# Tuning an antibody against AcpXL, round by round

The target is the acyl carrier protein AcpXL from Pseudomonadota.

Target sequence: MSTTFDKVAKIIADTSEIDIDTITPESHTIDDLGIDSLDFLDIVFAIDKEFGIKVPLEKWTQEVNDGKASTDDYFVMKNLCAKIDALVAAKTA

Starting antibody Fv, numbered sequentially along each chain: VH: QVQLVQSGAEVKKPGASVKVSCKASGYTFTKHKINWMRQAPGQGLEWMGWINPKNGETTYADKFQGRVTFTLDTSISTAYMELSRLRSDDTAVYYCARVTPSTDALHYWGQGTLVTVSS VL: DVVMTQSPLSLPVTLGQPASISCRSSQSVVGFLGFITLHWYLQKPGQSPQLLIYLAANRASGVPDRFSGSGSGTDFTLKISRVEAEDVGVYYCMQYTQGLYTFGQGTKLEIK

Modelled complex:
């Protein structure tokens, strides 16, 4: 049974040619894994498709610009996966 | 722990060149750009440019184009800044700093290298 | 090139009082993904600059909550709710767009 982390890690590894074994729950997708911003957009699109959701990236960036969230809330793997789980739960409710 | 350690102070004559080193530790050197800044005595910070250790790509501020060169030795996780044809107004503290790619902020700075240019 | 203009350039403040520093950009400073790539640094006497605020409004790790940043468009503000002696130094705003960094002139904060 694949977890959200396993699915997202595979998406990242496939999209960015990163060794999946280097990805941990504490990994920062951009700062630690070296994913550039264009690759991150592609990863978001793959996440949308895999989970049947729409990641609200514009809302997330506005929350950061307003000081209501940090970039770590969205780019650290464990936090990203928790956000995805919440979006999936909201879709199925 | 991310750390940037710079080479020691230098005294140069006008017309000479200086090469300042910046040794990085505590992270994967090729994943983060290195920026160079300087600060003349009593003056503000001035950006000189950056180098991307991933591919060697550089961008230089217009003021320094043609006089500054950034290089790397990835085997020892070190970036270099060379400034040529020194003038007395190049006297400054020179800093390296690592970019945090997700924010483009300069979170980690070296300790600074004083370069004094005097006749 | 983007020009960053700070005001005031000199800011004498009484201990315990608020302080406010303005930074204005000559053009928009929105980076890829839509983040406002405007940052604030403090350079304490004899030290390297240290990051205080990133992406307009976010405190760096270890920065006290008396520091706050805000702004939109081309106008940005750093506020200190109650100035302490350790806050003395020169404050810089910095922007990044189109591959180029630009610093403001600096604001020297002093206790009067």
């Amino acid at each position: 049974m694949s977890t959200t982390f396993d699915k997202v890690a595979k998406i990242i590894a496939d999209t960015s040619e990163i060794d999946i074994d280097t990805i941990t729950p504490e990994s920062h997708t951009i700062d630690d894994l070296g994913i550039d911003s264009l690759d991150f957009l592609d990863i978001v699109f793959a996440i949308d498709k895999e989970f049947g959701i729409k990641v609200p990236l514009e809302k997330w960036t506005q929350e950061v610009n307003d000081g209501k969230a940090s970039t770590d809330d969205y780019f650290v793997m464990k936090n990203l996966c928790a956000k995805i789980d919440a979006l999936v739960a909201a879709k199925t409710a | 722990q991310v750390q940037l350690v710079q080479s020691g102070a230098e005294v140069k004559k006008p017309g000479a060149s200086v090469k300042v080193s910046c040794k990085a530790s505590g992270y994967t050197f090729t994943k983060h750009k290195i920026n160079w800044m300087r600060q003349a005595p009593g003056q503000g910070l001035e950006w000189m440019g950056w180098i991307n250790p991933k591919n060697g790509e550089t961008t230089y501020a217009d003021k320094f184009q043609g006089r500054v060169t950034f290089t790397l030795d990835t085997s020892i996780s070190t970036a270099y800044m060379e400034l040529s044809r020194l003038r007395s107004d190049d006297t400054a503290v020179y800093y390296c700093a690592r970019v945090t790619p997700s924010t483009d902020a300069l979170h980690y700075w070296g300790q600074g290298t004083l370069v004094t240019v005097s006749s | 090139d983007v020009v960053m203009t700070q005001s005031p350039l000199s800011l004498p403040v009484t201990l315990g009082q608020p302080a406010s520093i303005s930074c204005r950009s000559s053009q928009s400073v929105v980076g890829f993904l839509g983040f406002i790539t405007l940052h604030w640094y403090l350079q304490k006497p004899g030290q390297s600059p240290q990051l205080l605020i990133y992406l307009a409004a976010n405190r760096a790790s270890g920065v006290p909550d008396r520091f706050s940043g805000s702004g939109s468009g081309t106008d940005f503000t750093l506020k200190i709710s109650r100035v302490e002696a350790e806050d003395v130094g020169v404050y810089y705003c910095m922007q990044y767009t189109q591959g180029l960094y630009t610093f403001g002139q600096g604001t020297k904060l002093e206790i009067k």

Every structure and binding outcome here comes from computation rather than measurement.

## Round 1: heavy T100E, light A57Y

Heavy T100, in CDR-H3, grazes target D31, while light A57, in CDR-L2, brushes target N65, D66 and G67. Glutamate and tyrosine in their places: a far worse predicted binder.

The model finds no reliable placement for this variant. An acid beside target D31 may be repelled, or the tyrosine may be too bulky. The starting design remains the current lead.

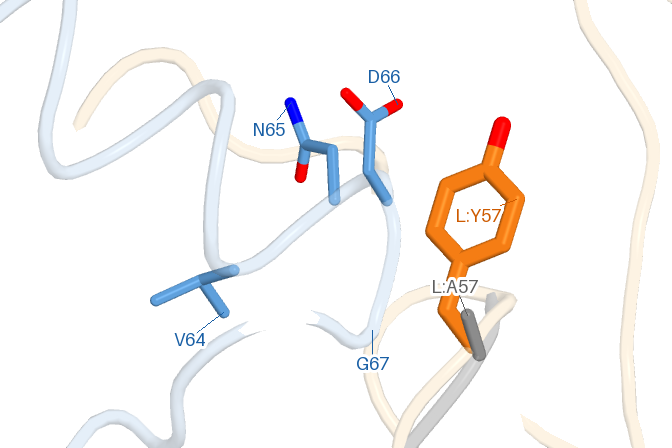
Light A57Y laid onto the earlier pose near target V64 to G67, with the old side chain gray, the new one orange and target residues blue. Dashes in these pictures mark polar contacts in a single prediction; the text counts only contacts that most of the models share.

## Round 2: heavy S102Q, light N58H

Heavy S102, in CDR-H3, nestles against target I30 and F75 and hydrogen bonds to target D31 through backbone and side chain. Light N58, in CDR-L2, bonds to the backbone of target V64. The variant is predicted to lose affinity.

The pose shifts. Heavy Q102 still meets target I30 but trades D31 and F75 for a bond to the target I35 backbone. Heavy K31 and H32 lose their hydrogen bonds, and light F35 leaves target T71. Light H58 keeps its bond, so the longer glutamine seems the likelier cause.

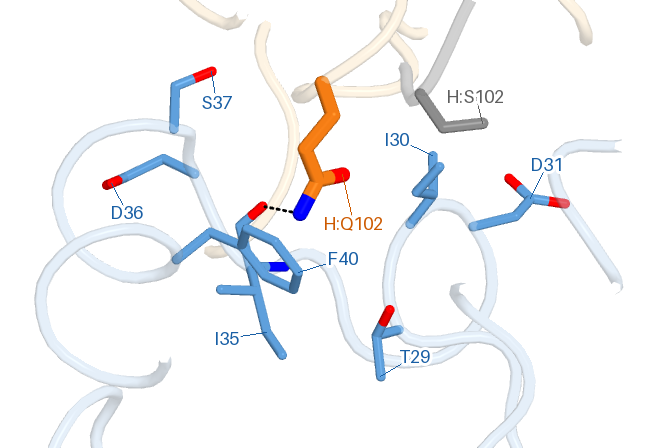
Heavy S102Q with target I30, D31 and I35.

## Round 3: light L55R, light N58H

Both changes fall in CDR-L2, where light L55 rests on target V64 and light N58 bonds to that residue's backbone. This binder is expected to hold the target far less avidly than the current lead.

No dependable pose emerges. Histidine kept its bond in round 2, which casts some suspicion on placing a charged arginine against a nonpolar valine.

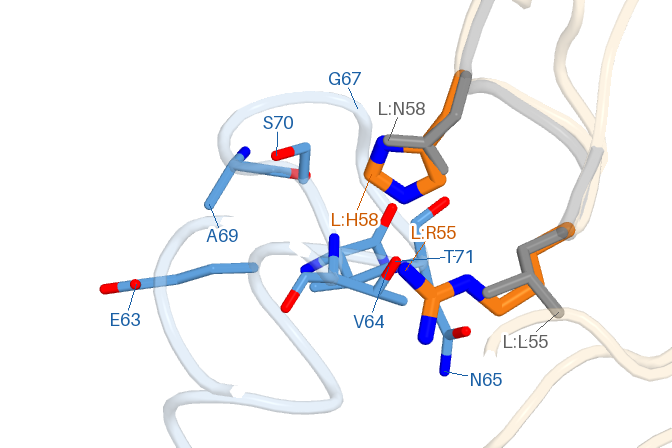
Light L55R and N58H laid onto the earlier pose near target V64, N65 and A69.

## Round 4: heavy K31Q, light F35H

Heavy K31, in CDR-H1, bonds to the backbone of target D32. Light F35, in CDR-L1, covers target T61, V64, T71 and F75. With glutamine and histidine installed, predicted affinity falls sharply relative to the current lead.

The complex is too uncertain to read. Histidine keeps a ring but is much more polar, plausibly a poor match for this largely hydrophobic patch.

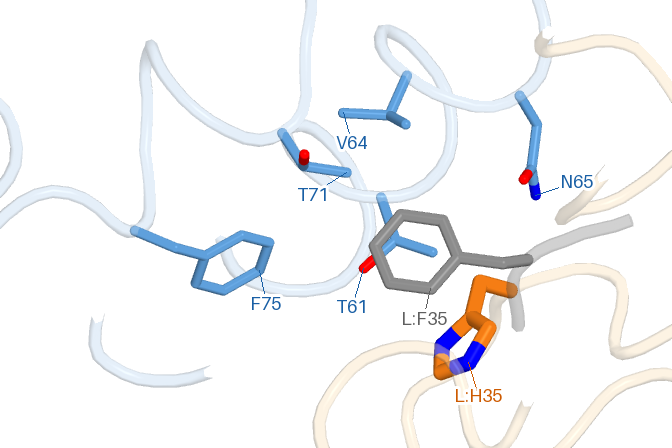
Light F35H with target T61, V64, T71 and F75.

## Round 5: heavy T100Y, light F35W

Heavy T100 only skims target D31, while light F35 sits on the patch around target V64. Large aromatics at both positions: a much worse binder in the prediction.

Heavy Y100 still hardly reaches target D31. Light W35 retains target T61, V64 and F75 but loses T71, and heavy H32 drops its bond to the target D31 backbone. The added bulk may keep the loops from seating well.

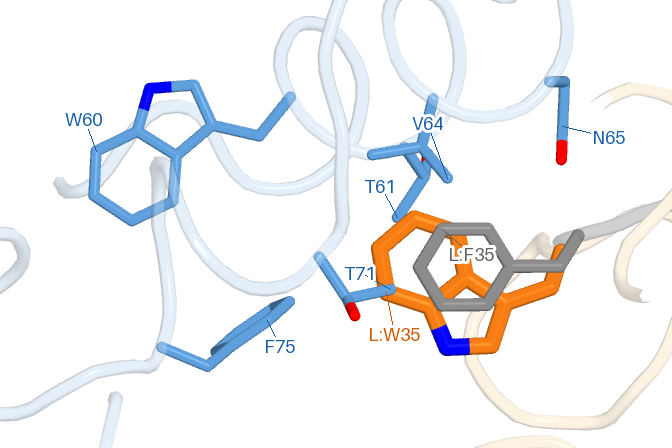
Light F35W with target T61, V64, T71 and F75.

## Round 6: heavy K31N, light I36G

Heavy K31 bonds to the target D32 backbone. Light I36, in CDR-L1, leans on target N65 and hydrogen bonds to it through its own backbone. The variant is predicted to lose a great deal of affinity.

The model cannot settle on a pose. Glycine could still form the backbone bond, but it removes the packing side chain and may loosen the loop.

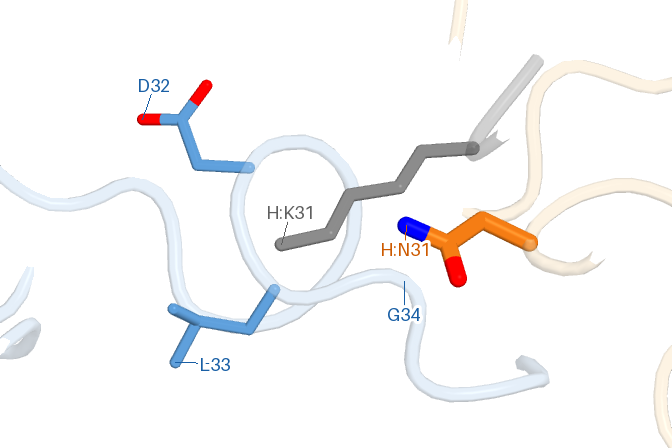
Heavy K31N with target D32, L33 and G34.

## Round 7: light L33Q, light N58L

Light L33, in CDR-L1, lies against target S37 and L41, and light N58 bonds to the target V64 backbone. By prediction, this binder should grip far less avidly than the current lead.

There is no trustworthy structure to inspect. Either swap could hurt: one puts an amide against a target leucine, and the other removes a hydrogen-bonding group.

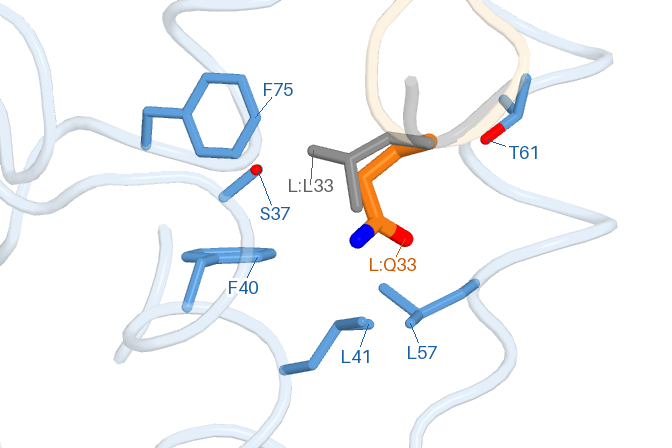
Light L33Q with target S37, F40 and L41.

## Round 8: light Y54L, light N58Y

Light Y54, a framework residue, just brushes target S70 and T71, while light N58 bonds to target V64. With leucine and tyrosine there, computed affinity drops far below that of the current lead.

The placement is uncertain, so contacts offer no explanation. Tyrosine may simply be too long to reproduce the asparagine's bond.

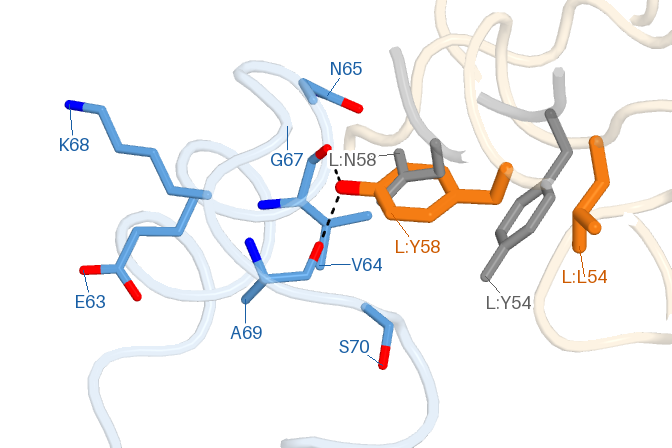
Light N58Y and Y54L with target V64, A69 and S70.

## Round 9: heavy K31L, light F35L

Heavy K31 bonds to the target D32 backbone, and light F35 spans target T61, V64, T71 and F75. Leucine at both: a better predicted binder, and the new current lead.

Heavy L31 gives up the bond and only grazes target D31, D32 and G34. Light L35 keeps just target T61 and V64. These thinner contacts do not explain the gain. A compact hydrophobe may fit the helical surface more comfortably, but neither change can be credited alone.

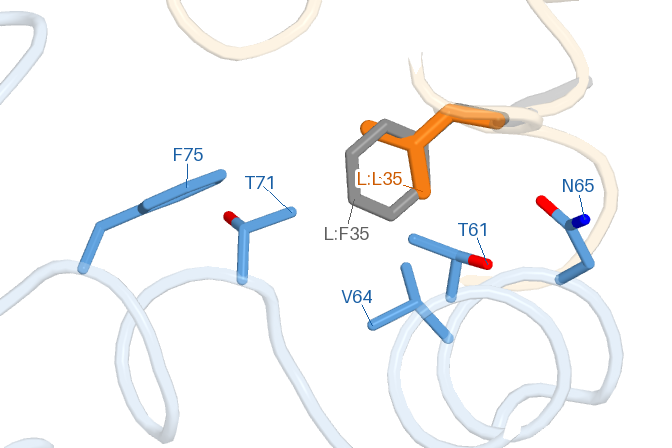
Light F35L with target T61, V64, T71 and F75.

## Round 10: heavy L31K, light L33H

Heavy L31, loosely touching target D31, D32 and G34, returns to lysine. Light L33, against target S37 and L41, becomes histidine. The variant is expected to lose much of its affinity.

Lysine restores the bond to target D32, while light H33 keeps target L41 but loses S37. The polar ring may fit poorly, or the reversal may undo the previous gain. Recovering a hydrogen bond is no guarantee of improvement.

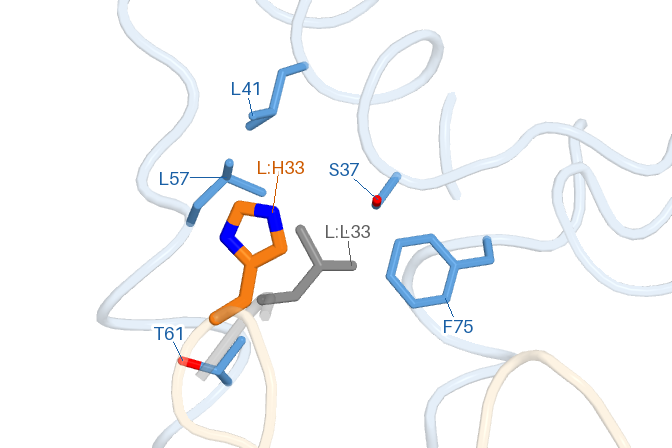
Light L33H with target S37, L41 and F75.

## Round 11: heavy L31A, heavy S102V

Heavy L31 makes only glancing contact around target D32, whereas heavy S102 engages target I30, D31 and F75. The modelled binder should attach far less avidly than the current lead.

Heavy A31 skims target L33 and G34, and heavy V102 retains only target I30. Valine has no hydroxyl to offer target D31, and losing the bonds there is the likely cost.

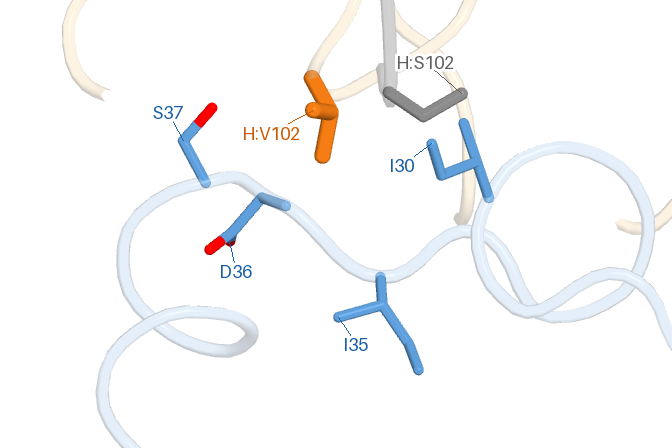
Heavy S102V near target I30, I35, D36 and S37, with the old binder laid onto the new pose.

## Round 12: light L35N, light L55V

Light L35 sits against target T61 and V64, and light L55 also meets target V64. With asparagine and valine substituted, predicted affinity decreases steeply relative to the current lead.

Light N35 scarcely reaches target T61 and N65. Light V55 contacts target V64 and N65, and heavy H32 gains packing against target D31. Those additions apparently cannot replace hydrophobic contact at light 35.

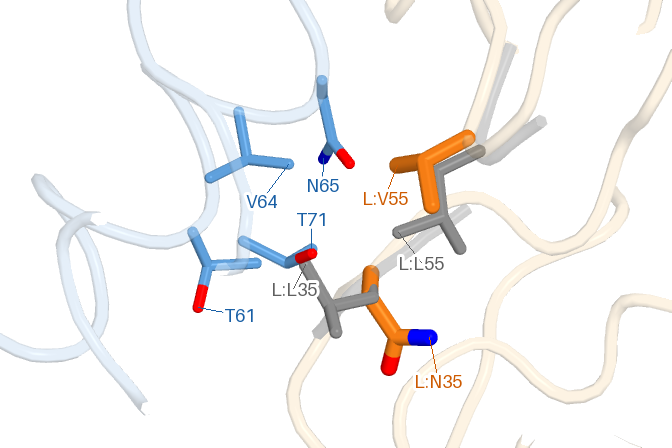
Light L55V and L35N with target T61, V64, N65 and T71.

## Round 13: heavy S102N, light L33T

Heavy S102 bonds to target D31 beside I30 and F75, and light L33 rests on target S37 and L41. Asparagine and threonine here: a far weaker predicted binder.

No convincing pose results. Asparagine may not match serine's bonding geometry, and threonine offers less reach and less nonpolar surface than leucine.

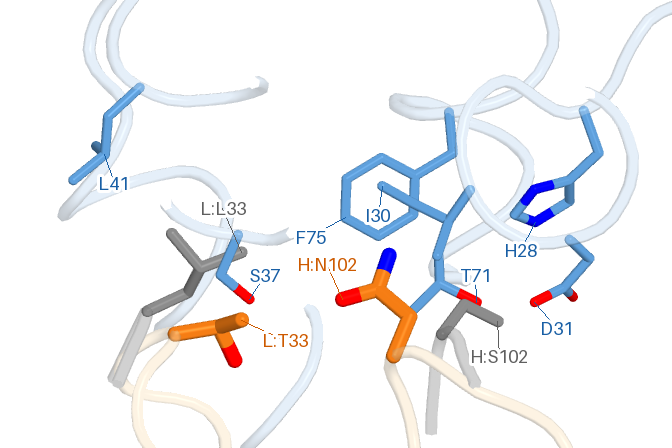
Heavy S102N and light L33T laid onto the earlier pose near target I30, D31, S37 and L41.

## Round 14: heavy K33P, light N58Q

Heavy K33, in CDR-H1, has no consistent target contact, and light N58 bonds to the target V64 backbone. The variant is predicted to gain affinity and becomes the current lead.

Light Q58 bonds to the backbones of both target V64 and A69, probably because the longer amide reaches the neighboring loop. Light L33 picks up target F75 and light L35 picks up target T71, although light L55 leaves target V64. Heavy P33 makes no steady contact but could contribute by stiffening its loop.

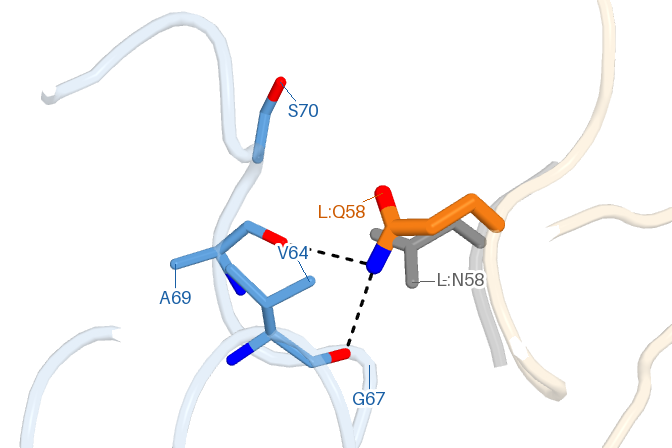
Light N58Q with target V64, G67, A69 and S70.

## Round 15: heavy T103D, light F32I

Heavy T103, in CDR-H3, makes no lasting contact. Light F32, in CDR-L1, covers target S37, L38 and L41. This binder is expected to bind more avidly than the current lead, and takes its place.

Light I32 keeps target S37 and L38 but releases L41, while light L33 gains target F40. The smaller side chain may let its neighbor settle closer. Heavy D103 has no stable contact either, though an indirect contribution remains possible.

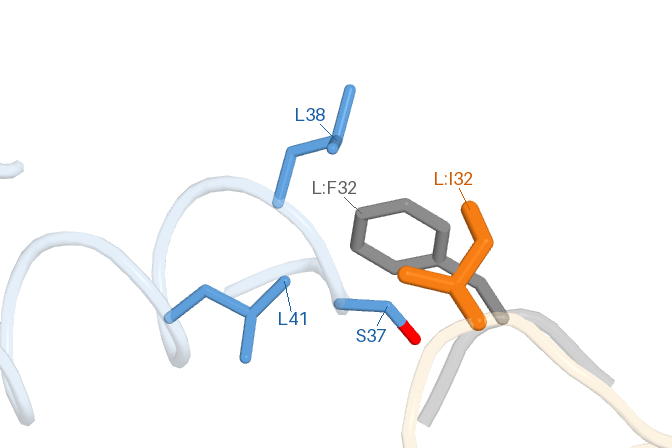
Light F32I with target S37, L38 and L41.

## Round 16: heavy T100Y, heavy S102T

Heavy T100 grazes target D31, and heavy S102 bonds to it while touching target I30 and F75. With tyrosine and threonine in CDR-H3, computed affinity is greatly reduced relative to the current lead.

Heavy T102 keeps serine's contacts and adds target H28 and T71. Heavy Y100 presses on target D31, and the light L33 backbone bonds to target T61. However, heavy L31 loses the packing it has in the current lead with target D32, and light L35 loses target T71. Crowding is possible, but the contacts do not readily explain so large a drop.

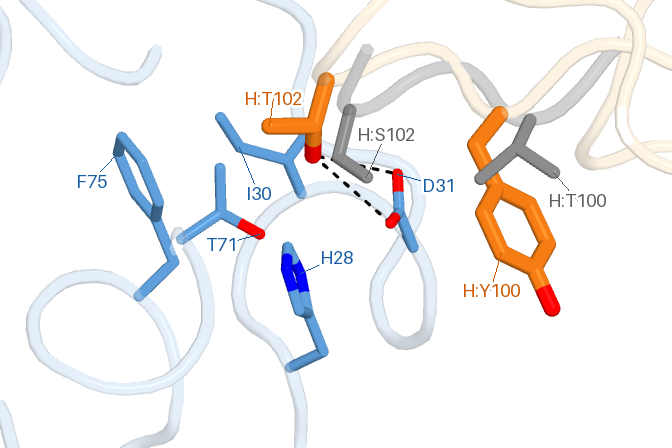
Heavy S102T and T100Y with target H28, I30, D31, T71 and F75.

## Round 17: heavy L31W, light I36R

Heavy L31 rests on target D32, and light I36 holds target N65 through packing and a backbone bond. The variant is predicted to suffer a large loss of affinity.

Heavy W31 spreads over target D32, L33 and G34, and light R36 adds a bond to the target N65 backbone. Light L35 again loses target T71, hinting that bulky additions can disturb the fit elsewhere.

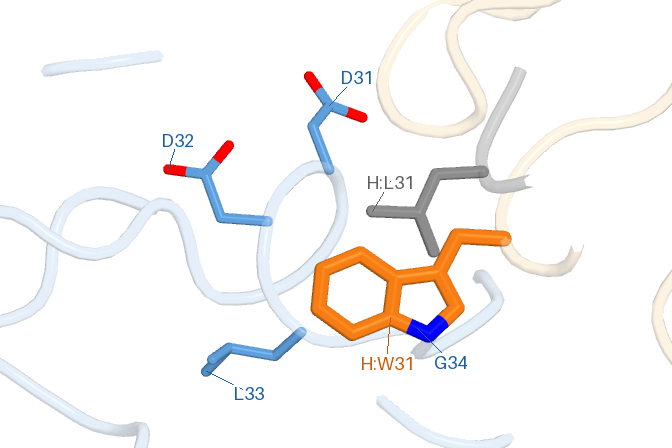
Heavy L31W with target D31, D32, L33 and G34.

## Round 18: light L33I, light Q58L

Light L33 contacts target S37, F40, L41 and F75. Light Q58 lies against target V64 and bonds to the target V64 and A69 backbones. The prediction is that this binder should hold on less avidly than the current lead.

Light I33 keeps target L41 and F75 but exchanges S37 and F40 for L57. Light L58 still touches target V64, without the bonds. Both the altered branching and the missing amide may matter.

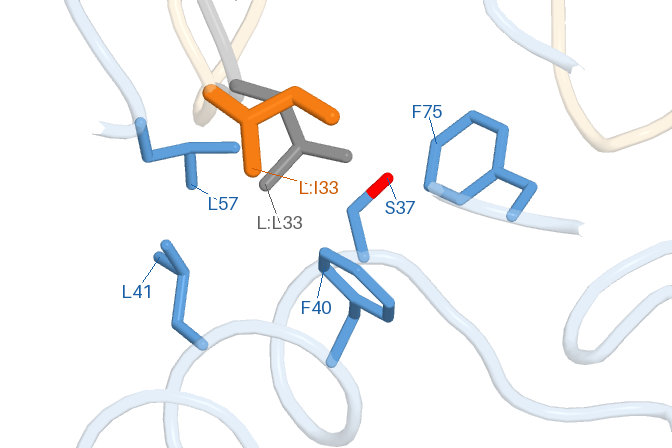
Light L33I with target S37, F40, L41, L57 and F75.

## What AcpXL wants from a binder

The best design comes from round 15, carrying heavy K31L, K33P and T103D with light F32I, F35L and N58Q. It is predicted to bind far better than the start, with a confidently modelled interface.

Final sequence: VH: QVQLVQSGAEVKKPGASVKVSCKASGYTFTLHPINWMRQAPGQGLEWMGWINPKNGETTYADKFQGRVTFTLDTSISTAYMELSRLRSDDTAVYYCARVTPSDDALHYWGQGTLVTVSS VL: DVVMTQSPLSLPVTLGQPASISCRSSQSVVGILGLITLHWYLQKPGQSPQLLIYLAAQRASGVPDRFSGSGSGTDFTLKISRVEAEDVGVYYCMQYTQGLYTFGQGTKLEIK

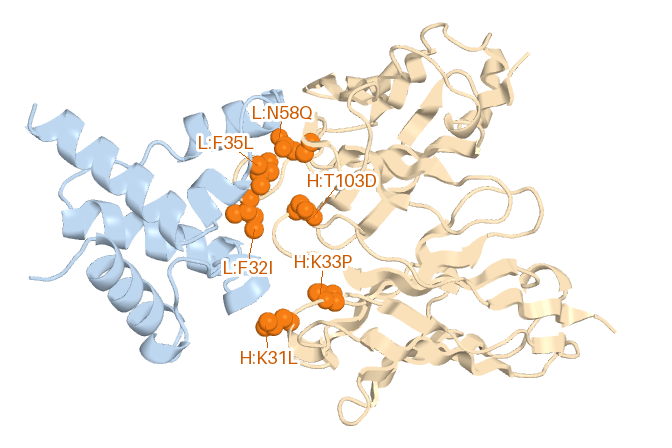
The final complex, with the target pale blue, the binder pale orange and side chains that differ from the start as orange spheres.

The predictions favor medium-sized aliphatic side chains in CDR-L1 against the target's helices. Light I32 meets target S37 and L38, light L33 reaches target S37, F40, L41 and F75, and light L35 covers target T61, V64 and T71. Every variant with a polar residue at light 33 or 35 fares far worse.

Around that patch, they favor well-placed hydrogen bonds. The backbones of light G34 and I36 hold target N65, and glutamine at light 58 reaches the target V64 and A69 backbones. Heavy 102 does best as a small serine bonded to target D31, while leucine at heavy 31 rests on target D32.

The predictions argue against removing the amide at light 58, enlarging heavy 100 or 102, placing tryptophan at heavy 31 or light 35, or putting glycine or arginine at light 36. Because the changes come in pairs, these preferences are inferences, but together they suggest that a comfortable fit matters more here than extra contacts.